The target is the head-tail adaptor protein: MRGIGGNAVADIQVKSITRNEIGEQEVTWISEDTLTGWLDLSGGDSKYTTYNAKVQESTHMFVADYKQLSDMIKAENSRMVVNGQVYDIMLIDDPMGMHEQLEIYLKYTGGQ

The starting nanobody, numbered sequentially, is: EVQLVESGGGVVQPGGSLRLSCAASGFTSSFALMYWYRQAAGIERELIATILNDRFTIYVDSVKGRFTISRDNSENTMYLQMNSLRAEDTGLYYCARRDLGEDDEYYWGQGTLVTVSS

This is the structural model for those sequences.
Amino acid sequence: MRGIGGNAVADIQVKSITRNEIGEQEVTWISEDTLTGWLDLSGGDSKYTTYNAKVQESTHMFVADYKQLSDMIKAENSRMVVNGQVYDIMLIDDPMGMHEQLEIYLKYTGGQ
Amino acid sequence: EVQLVESGGGVVQPGGSLRLSCAASGFTSSFALMYWYRQAAGIERELIATILNDRFTIYVDSVKGRFTISRDNSENTMYLQMNSLRAEDTGLYYCARRDLGEDDEYYWGQGTLVTVSS
Repeated sequence: MRGIGGNAVADIQVKSITRNEIGEQEVTWISEDTLTGWLDLSGGDSKYTTYNAKVQESTHMFVADYKQLSDMIKAENSRMVVNGQVYDIMLIDDPMGMHEQLEIYLKYTGGQ
Repeated sequence: EVQLVESGGGVVQPGGSLRLSCAASGFTSSFALMYWYRQAAGIERELIATILNDRFTIYVDSVKGRFTISRDNSENTMYLQMNSLRAEDTGLYYCARRDLGEDDEYYWGQGTLVTVSS
């Protein structure tokens, strides 16, 4: 009976730095997990002061059933692809630590 | 002072309806996520509904189609309309709030009891 469903599937990608054939560093993005959930426009309001500035700067929110994510996935090294659009992950939140729901704050970057 | 107060709980028969209210006071921002949780005897507290705004509402499958979460920002009140109630809906219902403004904290109400019995 648990589950919130979703209108979208998100691909969580972690940054990986590799070298190309001429020895230059390249950033690649490695898919590490997927979530099914709800994507909505829910950006922060610049009028508000909060100790969590990442929430304030977000443009979207993705909400999914709780899933234990790999320790490799951190907001600072990860992005999310939803419906072909690339988002920076600003914060991954587990409300009250109850392991029921993930609330992921996103900033749209315009990438493909 | 910051406060969440639930009301509207009671005893109803299966198939009945109740409307719960969560009055919020003392908050400096309307930019918040709000939640309904419930707790049946002997069971951990369960998140059942989430609302950011009137277009962004989320329900667990067990209540989807029967329960409707809503909020009235002008009165700083959140509601849970519960229809087609079943015995398994019996429990203590809590509202909660994540204030995304200055405090960025989580708050709980005291709970209101819903009993569904024939």

All structures and binding effects here are computed rather than measured.

Here Phe31Ser, Arg98His and Glu102Asn are examined. Binder Phe31 rests on target Gly44, Arg98 forms a salt bridge with target Asp93, and Glu102 grazes target Thr50 and Tyr51. Predicted binding is about the same, so the start remains the parent sequence. The new residues make little contact, suggesting that the bridge is dispensable.

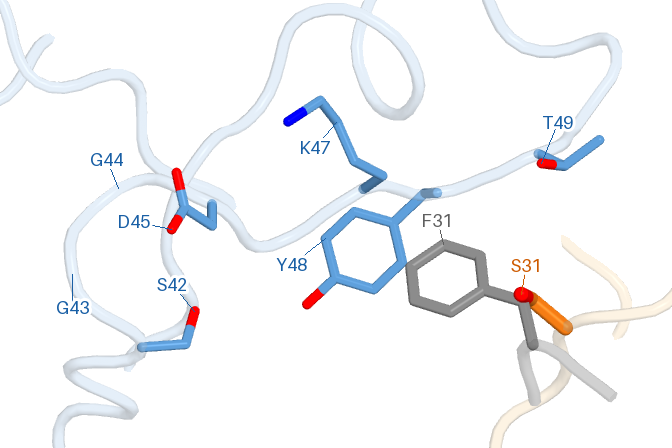
Phe31Ser near target Gly44, with the old side chain gray, the new orange and target residues blue. Throughout, dashed lines are the polar contacts of just the one model drawn; the discussion ignores those that don't recur across predictions.

Ser29Phe, Phe56Tyr and Ile58Arg are evaluated together. Ser29 has no steady partner, while CDR2 residues Phe56 and Ile58 share target Trp38 and Val63. The computed call is strongly unfavorable. No reliable pose emerges, possibly because charge disrupts that hydrophobic patch.

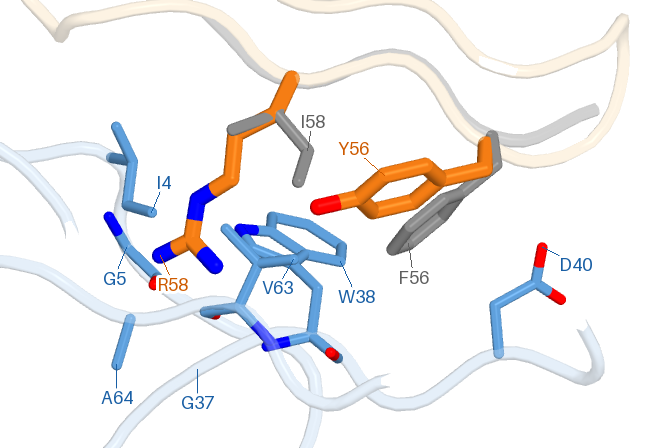
Phe56Tyr and Ile58Arg laid onto the parent pose, near target Trp38 and Val63.

The binder is changed by Ser29Tyr and Gly101Leu, the latter where its backbone hydrogen-bonds to target Thr50. No net effect is predicted, and neither swap is kept. Tyr29 meets target Tyr48 and Leu101 lies against target Thr50, so this extra loop packing apparently adds little overall.

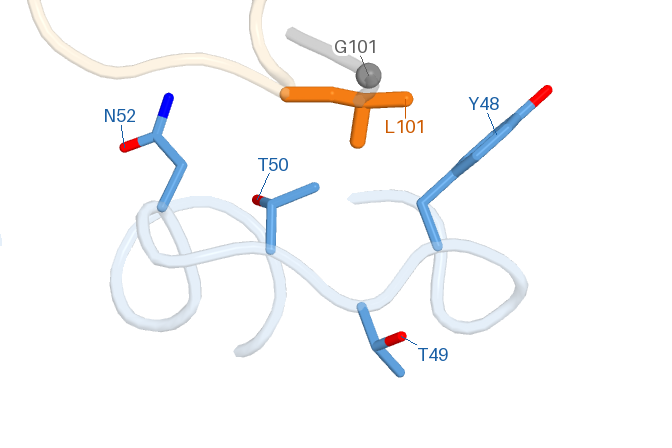
Gly101Leu beside target Thr50.

Ile58Arg and Asp104Ile replace an isoleucine touching target Ile4, Trp38 and Val63 and an aspartate grazing target Asn52. The modelled interaction suffers greatly. The binder cannot be placed reliably, and the recurring arginine is the likelier cause.

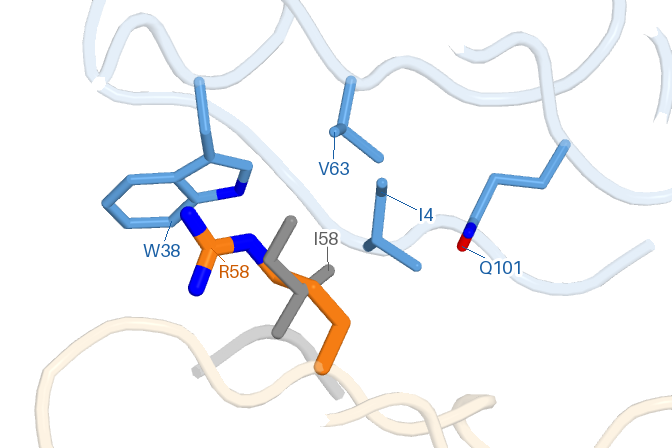
Ile58Arg among target Ile4, Trp38 and Val63.

Once Phe56Tyr and Ile58Arg are made on their own, over target Trp38 and Val63, the predicted interaction is severely undermined. Again no dependable pose forms, so the earlier loss does not require Ser29Phe. Arginine probably suits this nonpolar surface poorly, though the tyrosine's share is unresolved.

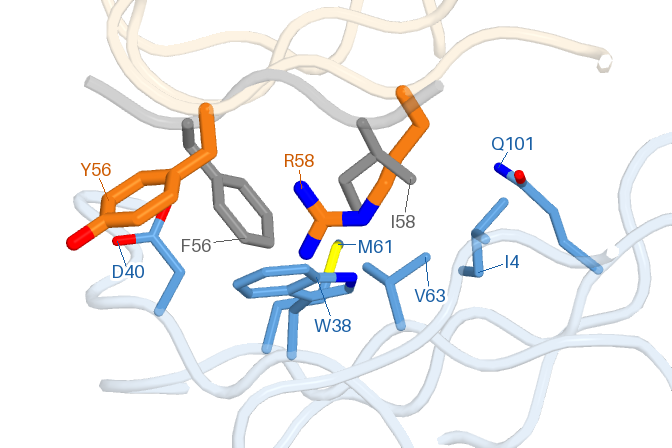
Ile58Arg and Phe56Tyr near target Trp38, Met61 and Val63.

The Phe56Lys, Ile58Asp and Tyr106Asn variant alters the same pair, plus a tyrosine that hydrogen-bonds to target Asp93 and covers Pro95 and Met96. It is expected to bind far more weakly than the parent sequence. In a different pose, Lys56 and Asp58 still touch target Trp38, while Asn106 hydrogen-bonds to target Glu100. Polar groups seem poor substitutes for the lost packing.

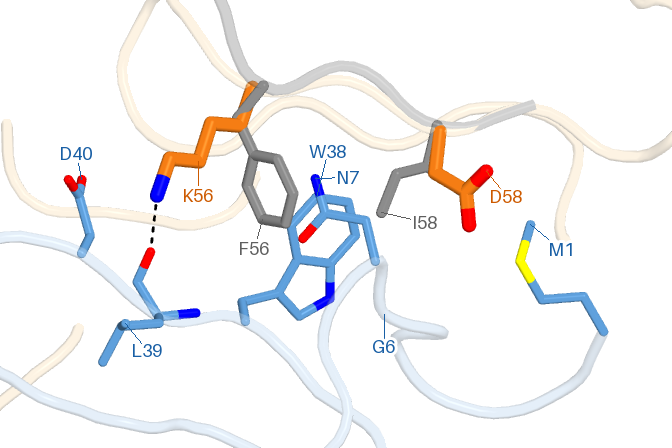
Phe56Lys and Ile58Asp near target Trp38 and Leu39, with the parent laid onto the new pose.

Tyr59Met and Asp104Leu are examined next. Tyr59 skims target Gly3 and Ile4, and Asp104 skims target Asn52. Predicted binding is enhanced, and both swaps enter the parent sequence. Met59 stays peripheral, whereas Leu104 settles against target Asn52 and the helical Val55, making added nonpolar contact from CDR3 the likelier reason.

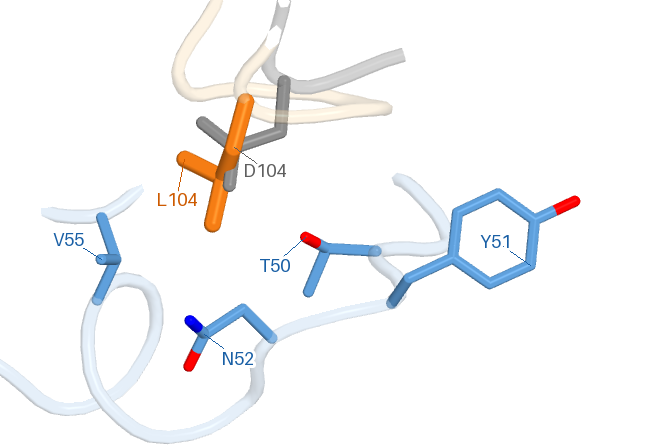
Asp104Leu near target Asn52 and Val55.

Arg98Val and Leu100Phe replace the bridge to target Asp93 and a leucine lying on target Val55 and Tyr105. The computed call is favorable, and both are carried forward. Val98 has no steady partner. Phe100 keeps the leucine's contacts, reaches target Thr50 and forms a backbone hydrogen bond with target Tyr51, while binder Leu104 gains target Leu91. The larger ring may seat the loop better, although the swaps are not separated.

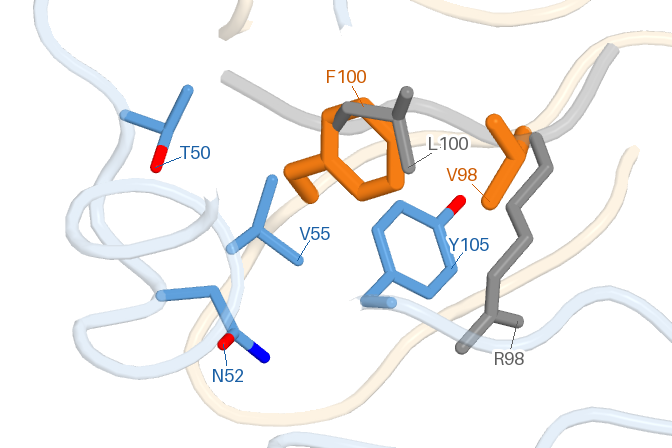
Leu100Phe and Arg98Val near target Val55 and Tyr105, with the parent laid onto the new pose.

The binder is changed by Ser30Val, at a position without steady contact, and Tyr35Arg, where tyrosine touches target Pro95 and hydrogen-bonds to target Glu103. Severe impairment is predicted. No credible pose remains, suggesting that arginine cannot replace the ring and its hydroxyl despite the nearby acid.

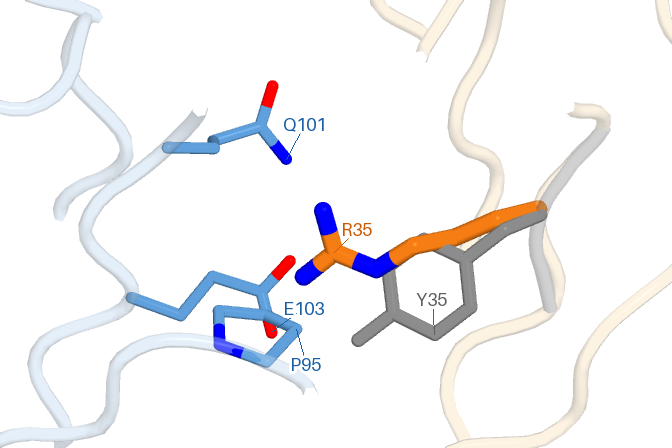
Tyr35Arg laid onto the parent pose, near target Pro95 and Glu103.

Tyr35Asp and Phe100Val remove that same tyrosine and the ring over target Val55 and Tyr105. The modelled interaction suffers heavily, with no trustworthy pose. Aspartate could repel target Glu103, and valine may be too short to fill the ring's space.

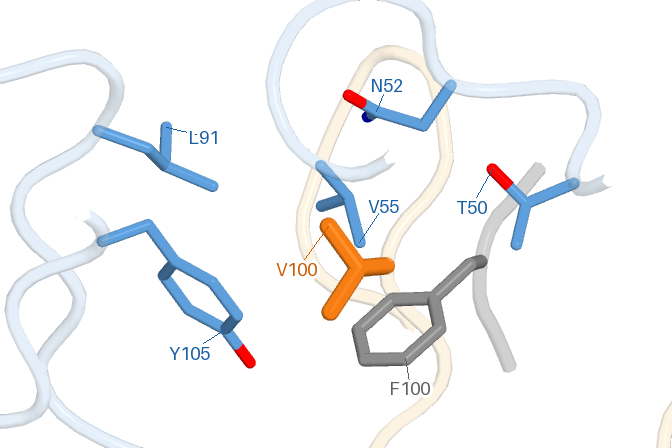
Phe100Val laid onto the parent pose, near target Val55 and Tyr105.

Glu102Lys reverses a charge where the binder backbone bonds to target Asn52, and Tyr106Phe removes the hydroxyl facing target Asp93. Once they are made, the predicted interaction is badly undermined. Lys102 keeps the backbone bond, but Phe106 lacks the tyrosine's hydrogen bond, the pose shifts, and binder Tyr37 and Ala96 leave target Met96. Either swap could be responsible.

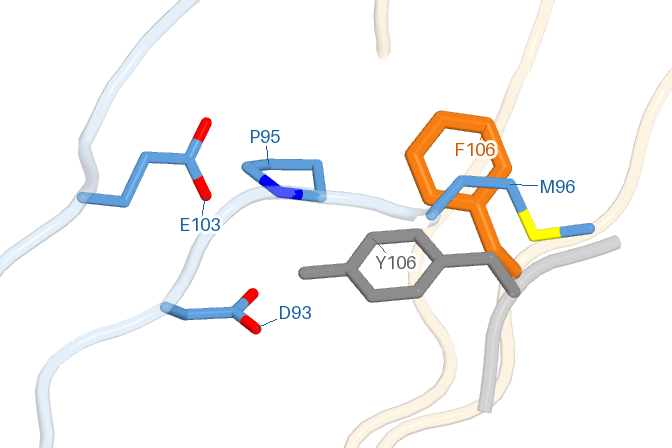
Tyr106Phe near target Asp93, Pro95 and Met96.

The Phe31Trp, Leu104Gly and Tyr106Lys variant alters residues that now rest on target Asp45, Leu91 and Pro95, respectively, among other contacts. Much weaker binding is expected. Without a reliable pose the cause is uncertain, but losing two CDR3 packing groups is plausible.

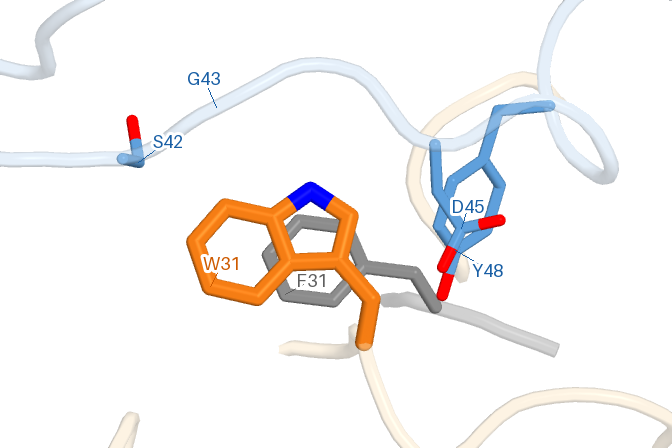
Phe31Trp near target Asp45 and Tyr48.

Here Met59Val and Tyr106Arg are examined. Met59 brushes target Gly3 and Ile4, while Tyr106 engages target Asp93, Pro95 and Met96. Predicted binding is diminished. Arg106 forms a salt bridge with target Asp93 but loses target Pro95, and binder Ala96 leaves target Met96. The charge pair apparently fails to compensate.

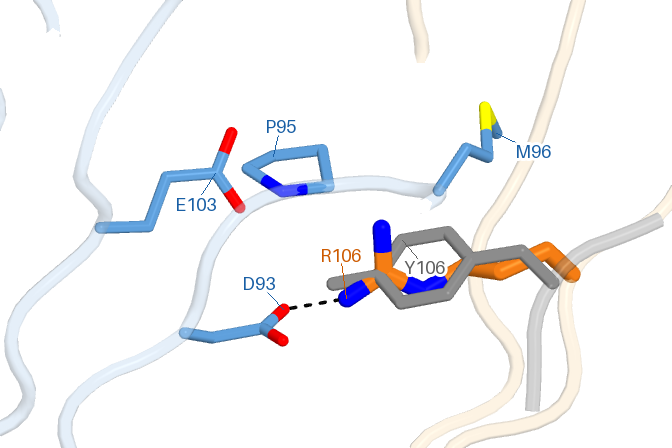
Tyr106Arg near target Asp93 and Met96.

Ile58Arg, over target Ile4, Trp38 and Val63, is evaluated with Met59Tyr and Val98Arg, two reversions at positions making little contact. The computed call is strongly unfavorable. The pose shifts, with Arg58 bridging to target Asp65 and Arg98 to target Asp93 and Glu103. These salt bridges seem not to repay the loss of the isoleucine's hydrophobic contacts.

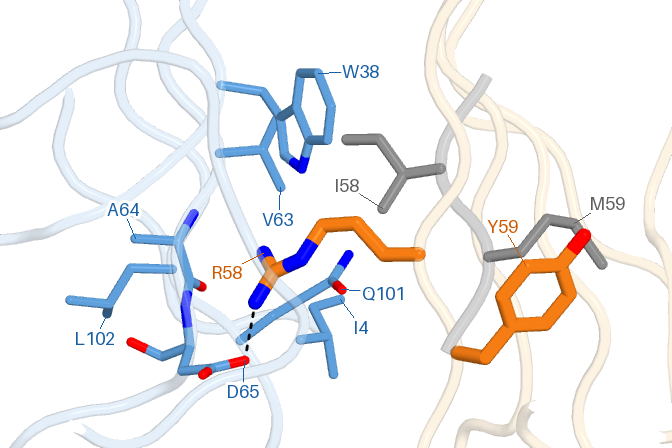
Ile58Arg and Met59Tyr near target Ile4, Trp38 and Asp65.

The binder is changed by Phe31Gly and Leu104Ile, where the old residues touch target Asp45 and target Leu91 and Asp93, respectively. No net effect is predicted, and the parent sequence stands. Gly31 only grazes target Tyr48 and Ile104 retains target Leu91, suggesting that the ring at 31 is expendable.

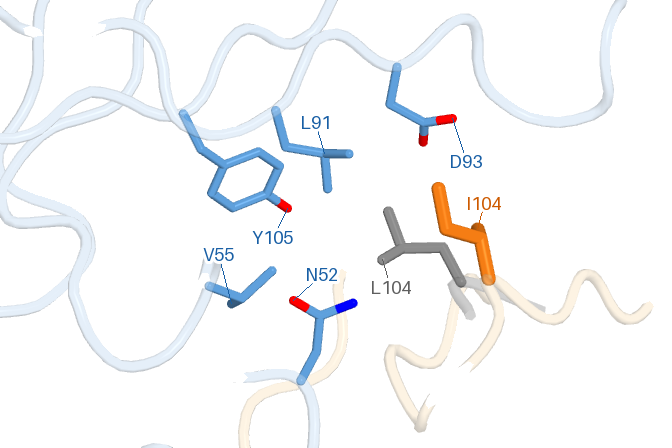
Leu104Ile near target Leu91 and Asp93.

Asn53Ser and Glu102Asp now accompany Leu104Ile. Asn53 skims target Gly43, and the Glu102 backbone bonds to target Asn52. The modelled interaction is essentially unaffected, and nothing is kept. Ser53 lacks a steady partner and Asp102 loses the bond, but Ile104 and Phe100 both touch target Leu91, which may suffice.

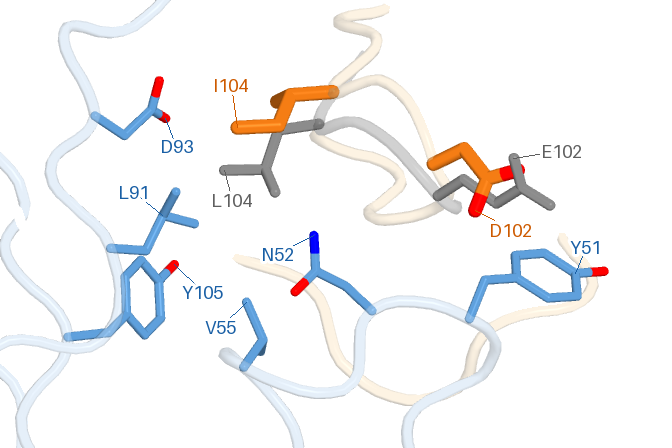
Leu104Ile and Glu102Asp near target Asn52 and Leu91.

Once Ser30Tyr enlarges an unengaged residue and Leu104Val shortens the one on target Leu91 and Asp93, the predicted interaction is preserved. Neither is adopted. Val104 scarcely reaches those partners, but binder Tyr30 gains target Tyr48 and Phe100 gains target Leu91, perhaps offsetting the loss.

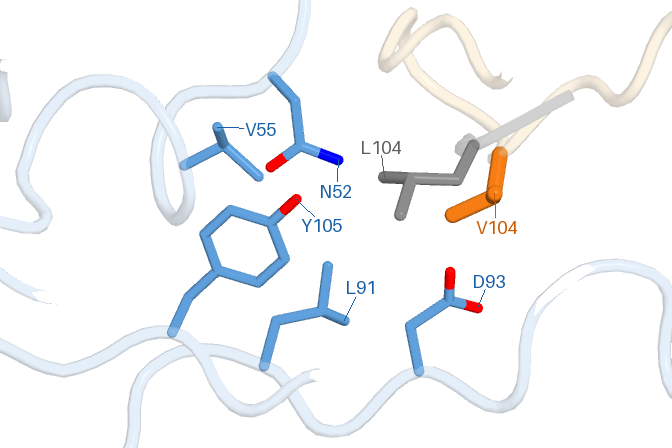
Leu104Val near target Leu91 and Asp93.

The Leu33Ile, Leu52Phe and Tyr106Asp variant replaces leucines on target Met61 and Ser42, respectively, and the tyrosine bonded to target Asp93. Stronger binding is expected, and all three swaps are kept. Phe52 spreads across target Met61, Val63 and Glu103, Ile33 makes only glancing contacts, and Asp106 retains just target Met96. The new ring plausibly drives the gain by covering the target's strands, though no variant isolates it. The tyrosine's hydrogen bond appears dispensable in this setting.

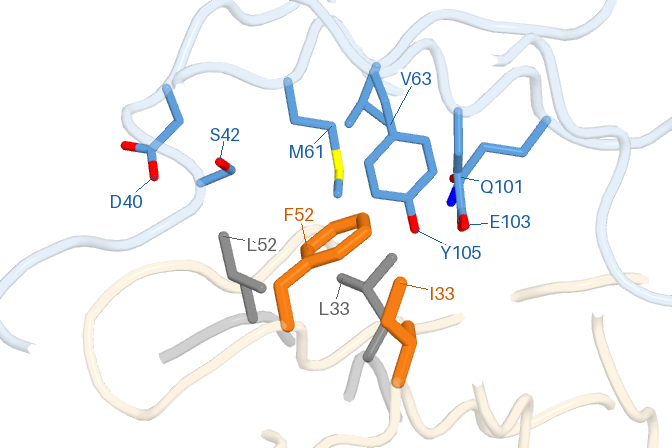
Leu52Phe and Leu33Ile near target Met61, Val63 and Glu103.

The best design, predicted to bind far better than the start, carries Leu33Ile, Leu52Phe, Tyr59Met, Arg98Val, Leu100Phe, Asp104Leu and Tyr106Asp: EVQLVESGGGVVQPGGSLRLSCAASGFTSSFAIMYWYRQAAGIERELIATIFNDRFTIMVDSVKGRFTISRDNSENTMYLQMNSLRAEDTGLYYCARVDFGEDLEDYWGQGTLVTVSS

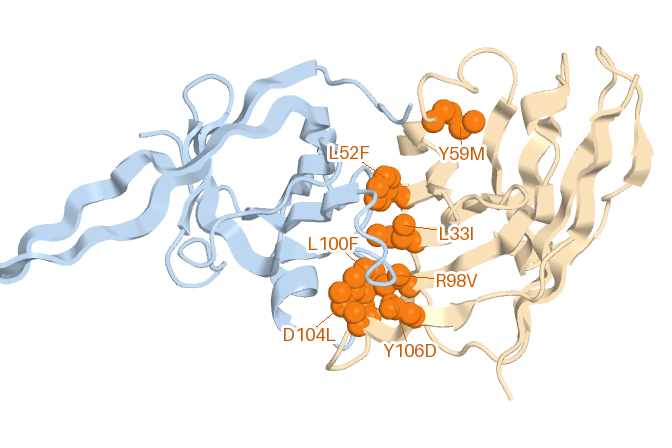
The final complex, with the target pale blue, the binder pale orange and changed side chains as orange spheres.

The predictions favor hydrophobic coverage of this target's strands. In CDR2, that means aromatic residues at 52 and 56 and isoleucine at 58, together covering target Ile4, Trp38, Met61 and Val63. In CDR3, it means phenylalanine at 100 over target Val55 and Tyr105, and an aliphatic residue at 104 near target Leu91, where leucine, isoleucine and valine fare similarly. Binder Tyr35 is worth keeping for its hydrogen bond to target Glu103. Framework Tyr37 and Trp108 cover target Met96 and Met98, though neither is varied.

The predictions disfavor variants with charge at binder positions 35, 56 or 58, and those that trade packing for salt bridges. Position 31 appears tolerant. Position 106 calls for care, since every variant replacing its tyrosine fares worse except the one combining aspartate with Leu33Ile and Leu52Phe.